A two-helix minibinder on the bacterial ribosomal protein uS10

The surface covered here, on the small ribosomal subunit protein uS10 from Bacteria, has three characters side by side. A greasy patch lies across exposed strands, a proline-rich loop borders it, and basic side chains are spread around both. The binder is a 77-residue minibinder that lays two helices over this surface. All the structures and outcomes below are computed: each effect is a structure prediction model's score for the interface, and no experiment has tested any of them.

Target sequence, uS10: MMQQNIRIRLKAFDHRTLDLSAKEIVSTAKRTGATVIGPVPLPTRIEKFTVNRSPHVDKKSREQFEIRTFKRVLDIVQPTPQTVDALMKLDLSAGVDVQIQVLG

Starting binder sequence: GSLSFEDFLSQILPISLSMLADAIEDVLEDAEDDDDDEDSDAELAADIQEVIDNVEKIFRENVEEFREKGEALDENQ

On the target, Ile37, Val40, Val73 and Val77 form much of the greasy patch, with Asp75 among them. Pro41, Leu42 and Pro43 belong to the loop, and Arg7, Arg9, Arg45, Lys71 and Lys30 supply positive charge. In the starting binder, helix 1 places Ile12, Ile15 and Met19 on the greasy patch, while its Asp22, Asp26, Asp30 and Asp33 form salt bridges with the target's arginines and Lys71. Helix 2 covers the loop with Asp47, Glu50, Val51 and Asn54, and Ile58 reaches back to the target's Ile37. Every substitution below is in the binder.

The first design carries Gln11Met, Met19Leu, Asp34Glu and Asp47Asn. Its predicted binding is stronger than the start's, so it becomes the best design so far and all four substitutions are carried forward. On helix 1, Gln11 only grazed the target's Gln78, whereas Met11 lies against Val77 and Gln78. Leu19 keeps Val40, Val73 and Asp75 but gives up Ile37 and Leu74. Asn47 still covers Pro43, and residue 34, in the loop between the helices, stays marginal. A greasy side chain beside Val77 may be part of the gain, though the four changes were not separated.

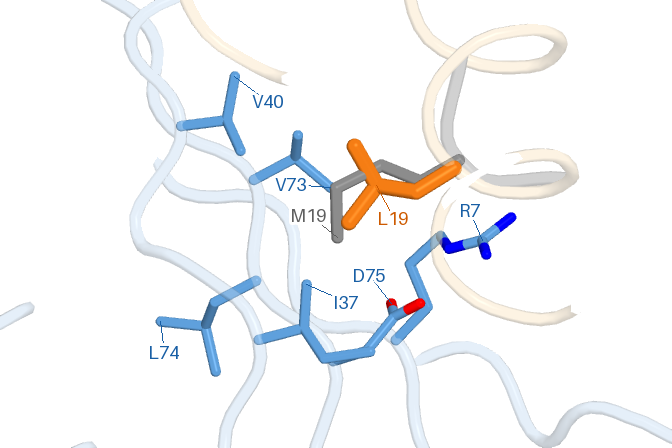
Met19Leu near the target's Ile37, Val40, Val73 and Asp75, with the old side chain in gray, the new one in orange and the target's residues in blue. Dashes in these pictures mark polar contacts in a single prediction; only those that persist from model to model count as bonds in the text.

The next design combines Ser16His, Leu19Ile, Asp41Glu and Asn47Asp. It ranks about level with the best design so far, which stays in place. His16, on helix 1, now rests on the target's Ile37, which Ser16 only grazed. Ile19 regains Ile37 and keeps Val40 and Asp75, but loses Val73. Asp47 covers Pro43 just as Asn47 did, and residue 41 has no steady contact either way. Elsewhere, Ile58 loses Ile37, and Glu65 loses its salt bridge with the target's Lys30. Gains and losses may simply offset one another.

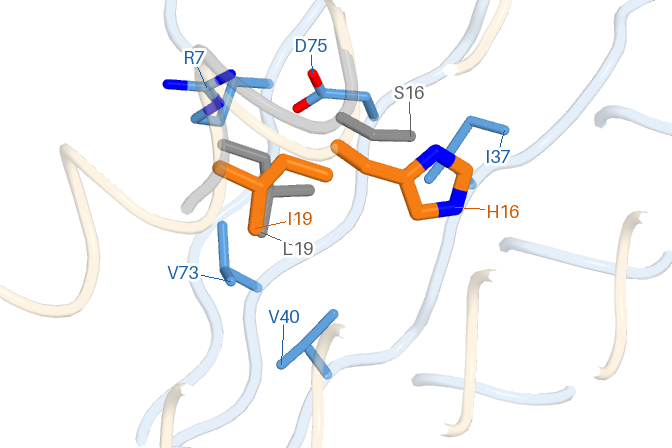
Leu19Ile and Ser16His near the target's Ile37, Val40, Val73 and Asp75.

Met11Gln, Glu50Asn and Asn54Leu come together in the following design. It is predicted to bind far worse, and the model no longer places the binder with confidence, so the new contacts can't be read. What was at stake is clearer. Met11 covered the target's Val77 and Gln78, Glu50 lay against Pro43, and Asn54 touched Pro41 while its side chain hydrogen-bonded to that residue's backbone. Leucine cannot make such a side-chain hydrogen bond, which may contribute, but the three changes are not separated.

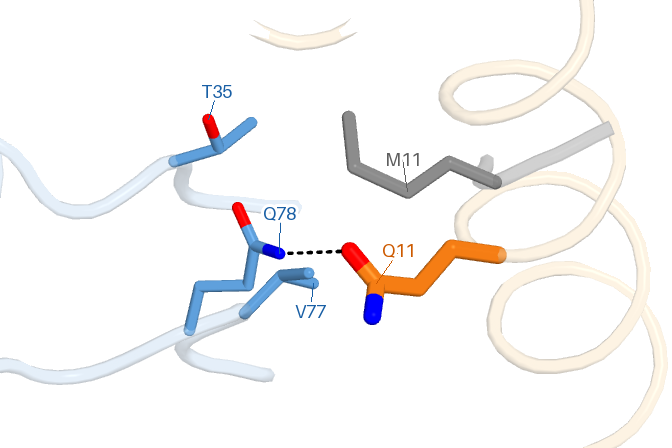
Met11Gln near the target's Thr35, Val77 and Gln78.

Another design takes Ile12Arg, Ser18His, Ala23Met and Glu34Asp. The modelled interaction becomes far weaker, again without a trustworthy placement. Before the change, Ile12 sat on the target's Ile37, Ser18 hydrogen-bonded to Arg7, and Ala23 and Glu34 made only slight contacts with Leu42 and Ile46. A charged arginine is a likely misfit against greasy Ile37, though the other substitutions may share the blame.

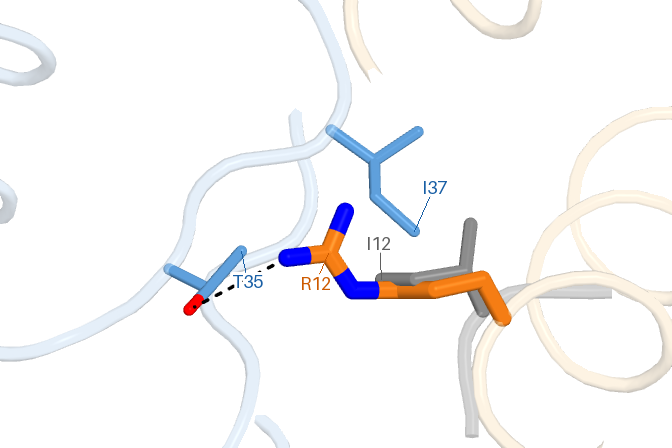
Ile12Arg near the target's Thr35 and Ile37.

Asp22Ser, Glu34Asp, Asn47Ser and Asn62Ala are tried next. This design underperforms the best design so far in silico. Asp22, on helix 1, rested on the target's Arg7 and formed salt bridges with Arg7 and Arg9; Ser22 keeps only a hydrogen bond to Arg9. On helix 2, Ala62 loses a faint touch on Val36 and Ile37, while Ser47 still covers Pro43. Asp34 has no steady contact. Serine carries no charge to pair with the two arginines, a plausible reason for the drop, but not an isolated one.

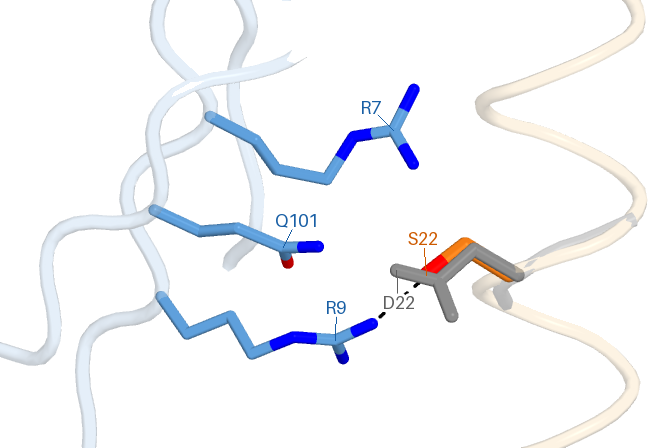
Asp22Ser near the target's Arg7 and Arg9.

The design after that brings in Ala23Gly, Glu34Ile and Glu50Phe. Its predicted binding is about the same, and nothing is carried forward. Glu50 lay against the target's Pro43; the larger, aromatic Phe50 spreads over Pro41, Leu42 and Pro43. Gly23 still just meets Leu42, and Ile34 has no steady contact. Leu19 trades Val40 for Ile37, and Asp26 now also rests on Lys71. The wider cover over the loop brings no clear predicted benefit, and the contacts don't say why.

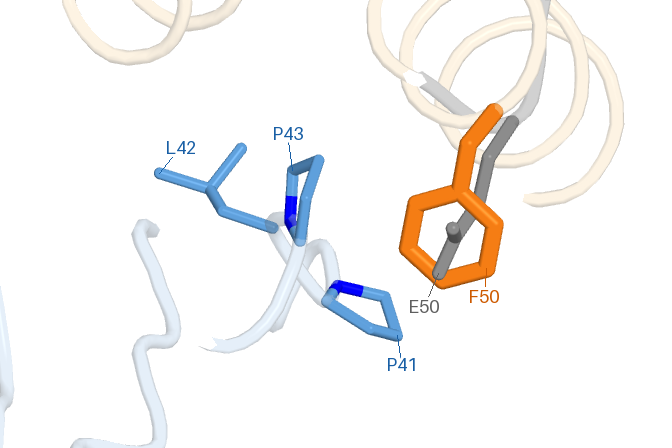
Glu50Phe near the target's Pro41, Leu42 and Pro43.

Ser16Ile, Ser18Ala, Leu19Pro and Glu34Asp make up the next set. The design ranks far worse, and the model offers no reliable position for the binder. Leu19 had rested on the target's Val40, Val73 and Asp75, and Ser18 had hydrogen-bonded to Arg7, a bond that an alanine side chain cannot make. Proline also fits poorly inside a helix, so Leu19Pro may have disturbed helix 1 itself, but the set does not isolate it.

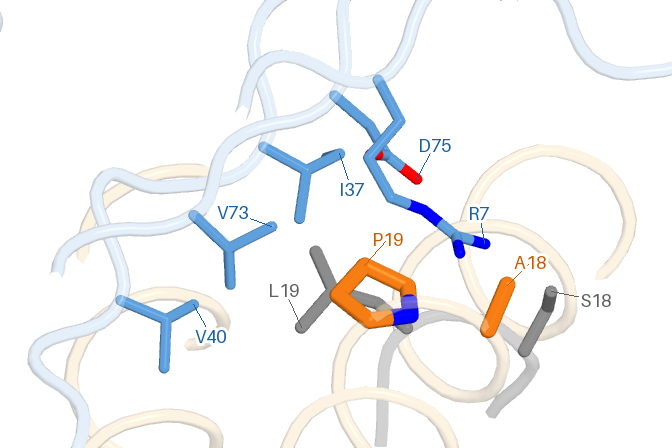
Leu19Pro and Ser18Ala near the target's Arg7, Ile37, Val40 and Val73.

The following design holds Asp7Glu, Ser16Thr, Asp33Glu and Asp36Pro. It outperforms the best design so far in silico and replaces it, so these four join the earlier substitutions. The contacts at the changed positions hardly move. Glu33 keeps the salt bridge with the target's Arg45, Thr16 still only skims Ile37, and residues 7 and 36 have no steady contact. The visible gain is at an unchanged residue, Asn62, whose side chain now hydrogen-bonds to the backbone of Val36. That may help, but the contacts don't show which substitution matters.

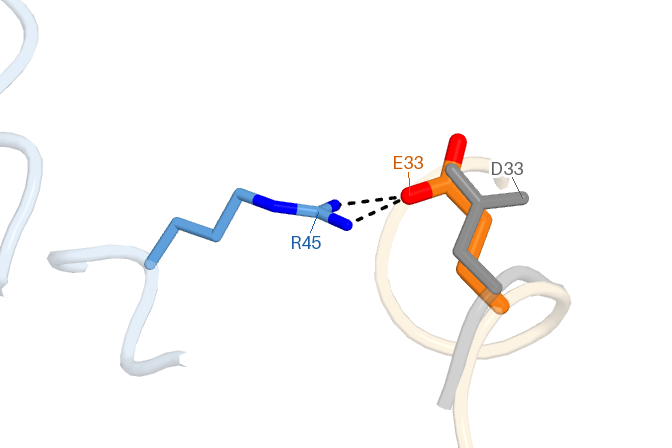
Asp33Glu near the target's Arg45.

Met11Leu, Asp30Trp, Glu33Ala and Asn47Ser follow. Predicted binding is weaker, and the best design so far stands. Leu11 holds the same target residues as Met11, Val77 and Gln78, and Ser47 still covers Pro43. The losses are at the acids. Asp30 rested on the target's Arg45 and formed salt bridges with Arg45 and Lys71, while Trp30 lies on Arg45 and the target's Glu47 without a charge of its own. Ala33 no longer pairs with Arg45. Losing two negative charges beside basic residues probably costs more than the large aromatic ring returns.

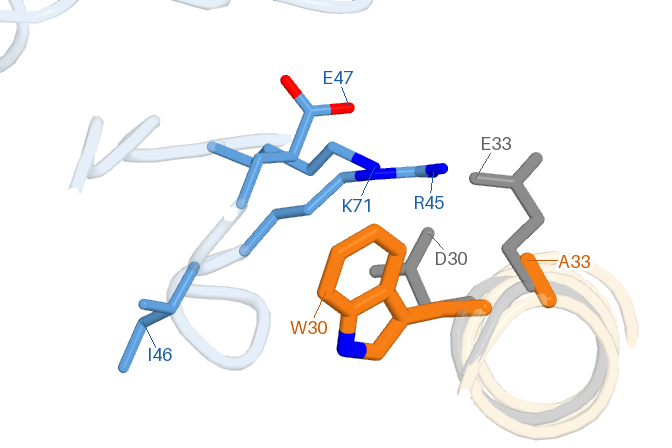
Asp30Trp and Glu33Ala near the target's Arg45, Glu47 and Lys71.

Next come three changes on helix 2: Glu43Arg, Ile52Lys and Ile58Val. The modelled interaction gets stronger, and this becomes the best design so far with all three kept. Val58 touches the same target residues as Ile58 did, namely Ile37, Gly38 and Val40, so the slightly smaller side chain still fits the greasy patch. Residues 43 and 52 have no steady contact with the target before or after. The contacts therefore don't explain the gain.

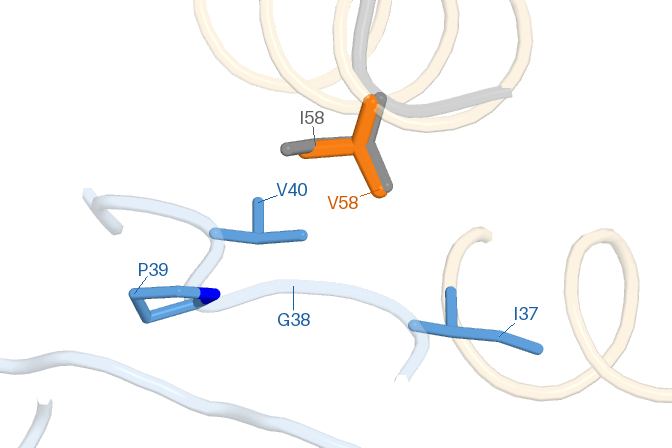
Ile58Val near the target's Ile37, Gly38 and Val40.

Met11Ser, Ala23Gly, Asp26Ala and Glu50Lys are then combined. The result ranks worse than the best design so far. Ser11 loses the target's Val77 and Gln78 altogether. Asp26 rested on Leu42 and formed a salt bridge with Lys71, but Ala26 merely skims both. Lys50 still covers Pro43, and Gly23 meets Leu42 as lightly as alanine did. Nearby, Ile12 gains Val77, Val51 gains Leu42, and Leu19 exchanges Asp75 for Arg7. Small, polar Ser11 is a likely weak point beside Val77, but the loss cannot be assigned to it alone.

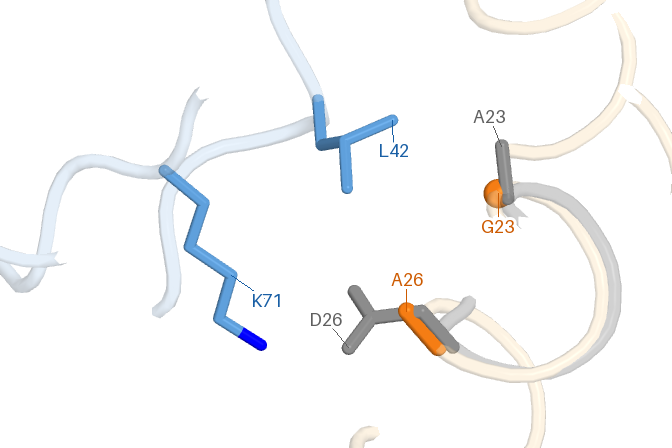
Asp26Ala and Ala23Gly near the target's Leu42 and Lys71.

Another design pairs Leu19Asn and Asp26Gly with Glu33Asp and Glu50Asn. It is predicted to bind far worse, and the binder shifts on the target. All four changed residues lose their contacts: residue 19 with Val40, Val73 and Asp75, residue 26 with Leu42 and Lys71, residue 33 with Arg45, and residue 50 with Pro43. The unchanged Asp30 also stops resting on Arg45. Polar asparagine is a poor match for the valines that leucine covered, which may help explain the shift, though the changes came together.

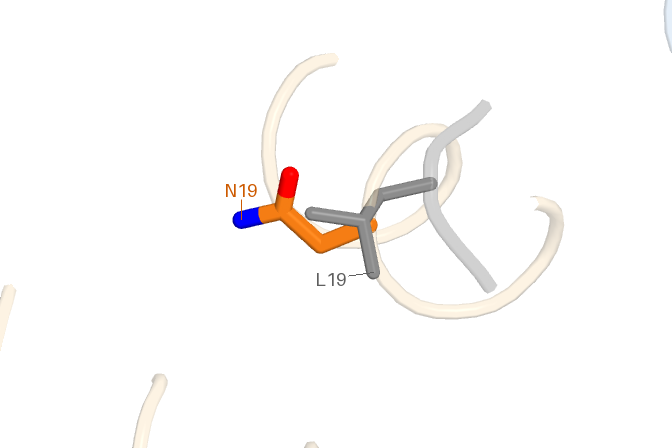
Leu19Asn, with the old binder laid onto the new pose and no target residue close enough to be drawn.

The next design contains Ile15Arg, Thr16Val, Asn47Tyr and Glu65Asp. It underperforms in silico. Ile15, in the middle of helix 1, rested on the target's Ile37, Asp75 and Val77. Arg15 keeps Ile37 and Val77 but brings its positive charge close to that of Arg7. Val16 now rests on Ile37, Tyr47 still covers Pro43, and Asp65 keeps the salt bridge with Lys30. Since the other positions hold or gain contact, repulsion between Arg15 and Arg7 is a reasonable suspect, not a proven one.

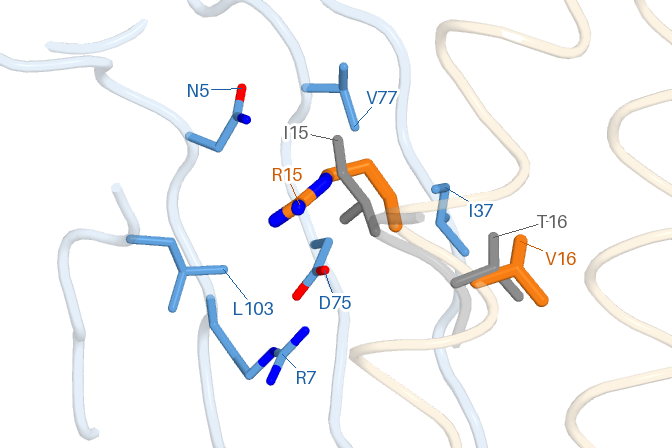
Ile15Arg and Thr16Val near the target's Arg7, Ile37, Asp75 and Val77.

Ile12Leu, Ile15Ser, Ala23Thr and Val55Ile come next. Predicted binding is again weaker than that of the best design so far. Ser15 gives up the target's Ile37, Asp75 and Val77 for a hydrogen bond to Asn5. Leu12 stays on Ile37, Ile55 stays on Val40, and Thr23 rests more firmly on Leu42. Around them, Met11 gains Thr35, Leu19 swaps Val40 for Arg7 and Ile37, and Asp26 leaves Leu42. A small polar side chain in place of isoleucine leaves greasy surface uncovered, which probably contributes.

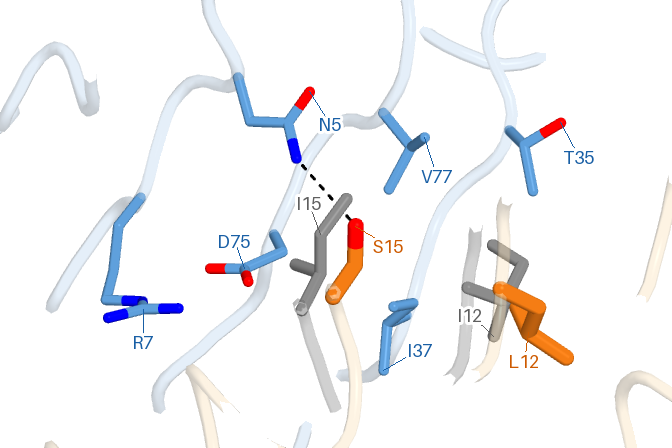
Ile15Ser and Ile12Leu near the target's Asn5, Ile37, Asp75 and Val77.

A further design tests Ile15Leu, Asp22Glu, Glu33Tyr and Val51Ile. It ranks worse. Leu15 keeps the target's Ile37 and Val77 but loses Asp75, and its backbone gains a hydrogen bond to Arg7. Glu22 retains the salt bridges with Arg7 and Arg9 but no longer rests on Arg7. Tyr33 lies on Arg45 without the salt bridge that Glu33 made, and Ile51 still covers Pro43. Asp26 gains a salt bridge with Arg9, while Leu19 loses Asp75 and Glu50 loses Pro43. The missing charge at residue 33 may matter, but the effects are tangled.

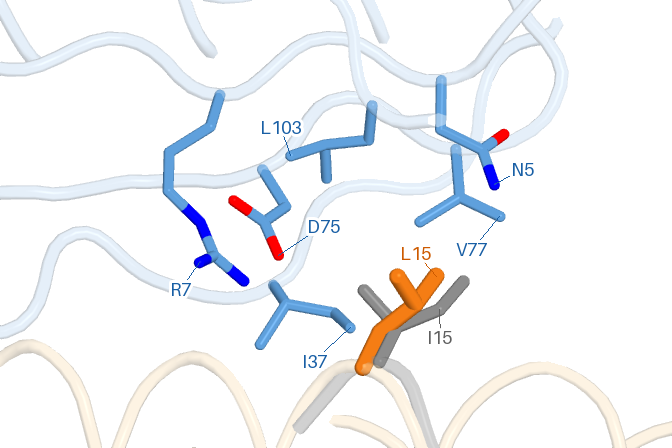
Ile15Leu near the target's Arg7, Ile37, Asp75 and Val77.

Leu3Met, Asp26Ile and Asp39Gly form the next set. The design ranks about the same, so the best design so far is unchanged. Ile26 loses the salt bridge with the target's Lys71 but keeps Leu42 and adds Arg9. Residues 3 and 39 have no steady contact before or after. Contact with Arg45 passes from Asp30 to Glu33. The greasy contact made by Ile26 may roughly repay the lost charge pairing.

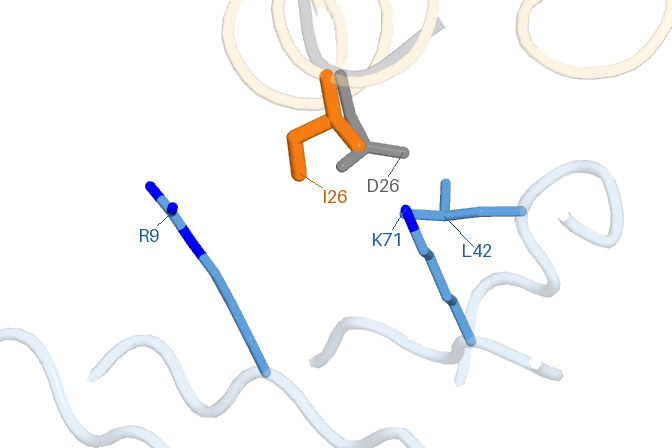
Asp26Ile near the target's Arg9, Leu42 and Lys71.

The next design has Asp26Ile and Asp39Gly again, this time with Ile15Val. Predicted binding is once more about level. Val15 holds the same target residues as Ile15, namely Ile37, Asp75 and Val77, and Ile26 again exchanges Lys71 for Arg9 while keeping Leu42. Met11 gains Thr35, Leu19 gains Leu74, and Asp30 stops resting on Arg45. Valine is only slightly smaller than isoleucine and just as greasy, which fits the lack of a clear change.

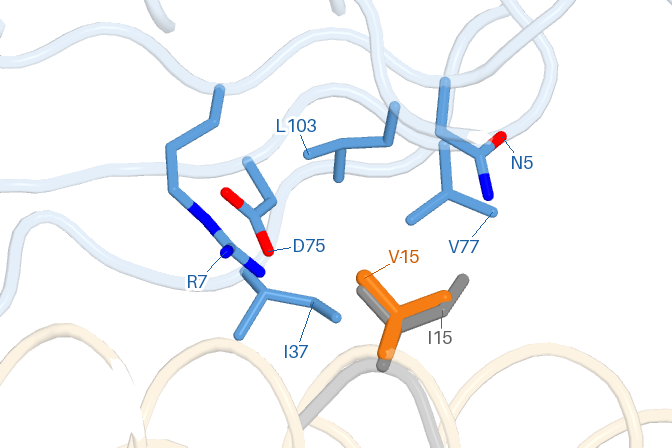
Ile15Val near the target's Ile37, Asp75 and Val77.

Leu19Glu, Ala23Gln and Asp30Glu are introduced together. The modelled interaction gets far weaker. Glu19 loses the target's Val40, keeps Val73, touches Arg7, and sets its negative charge close to that of Asp75. Gln23 rests on Leu42 and Val73, and Glu30 keeps everything Asp30 had with Arg45 and Lys71. The backbone of Ile15 gains a hydrogen bond to Arg7. Asp22 no longer rests on Arg7, and Asp26 trades Leu42 and Lys71 for a salt bridge with Arg9. A charge at residue 19, among valines and near an acid, is the likeliest problem.

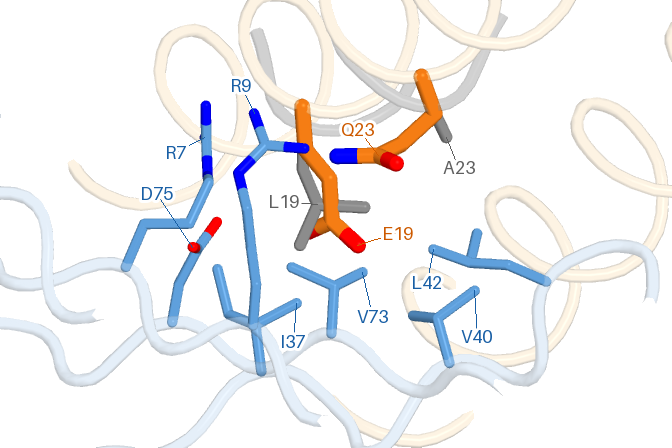
Leu19Glu and Ala23Gln near the target's Arg7, Val40, Val73 and Asp75.

One more design carries Ile15Ser, Val55Tyr, Asn62Tyr and Glu65Asp. It is predicted to bind far worse than the best design so far. Ser15 has only faint contact with the target's Asn5, Arg7 and Asp75. Tyr55 just grazes Val40, where Val55 rested firmly. Tyr62 covers Thr35 and Ile37 but loses the side-chain hydrogen bond to the backbone of Val36, and Asp65 loses its salt bridge with Lys30. Leu19 also moves from Val40 to Arg7. Losing isoleucine's greasy cover at residue 15 probably contributes, alongside the other losses.

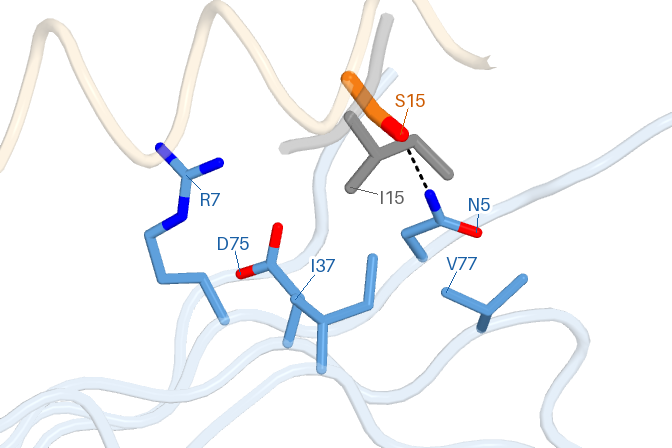
Ile15Ser near the target's Asn5, Arg7, Ile37, Asp75 and Val77.

The overall best is therefore the design that introduced Glu43Arg, Ile52Lys and Ile58Val on top of the two sets carried forward before it. It is predicted to bind far better than the starting binder.

Final binder sequence: GSLSFEEFLSMILPITLSLLADAIEDVLEDAEEEDPDEDSDARLAANIQEVKDNVEKVFRENVEEFREKGEALDENQ

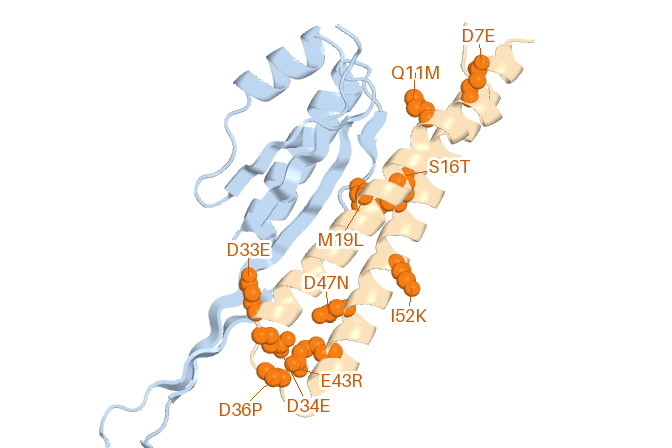
The whole final complex, with the target in pale blue, the binder in pale orange and the side chains that differ from the start as orange spheres.

Taken together, the predictions favor a binder that meets each part of this surface in kind. Along the target's Ile37, Val40, Val73 and Val77, helix 1 needs greasy side chains at residues 11, 12, 15 and 19. Leucine or isoleucine serves at 19, and isoleucine or valine at 15. Proline, asparagine and glutamate at 19, arginine at 12 and 15, and serine at 11 and 15 all appear in designs that rank worse, though always with other changes. On helix 2, valine at 55 and valine or isoleucine at 58 complete the greasy cover.

Facing Arg7, Arg9, Arg45 and Lys71, the predictions favor acids at residues 22, 30 and 33, with Ser18 adding a hydrogen bond to Arg7. Designs that remove these acids' charges rank worse. Residue 26 is more forgiving: aspartate and isoleucine perform alike, while alanine and glycine occur only in weaker designs. Over the proline loop, Asn54 is worth keeping for its bond to the backbone of Pro41, and Val51 for its cover of Pro43. Residue 47 accepts asparagine or aspartate, and residue 50 accepts glutamate or phenylalanine. Asn62 and Glu65, which reach Val36 and Lys30, also look worth keeping, though neither was tested alone.

The main things to avoid are polar or charged side chains on the greasy patch, a positive charge near Arg7, and a negative one near Asp75. Contacts are not the whole account, however, since some changes at residues that never touch the target arrived with predicted gains that the interface does not explain.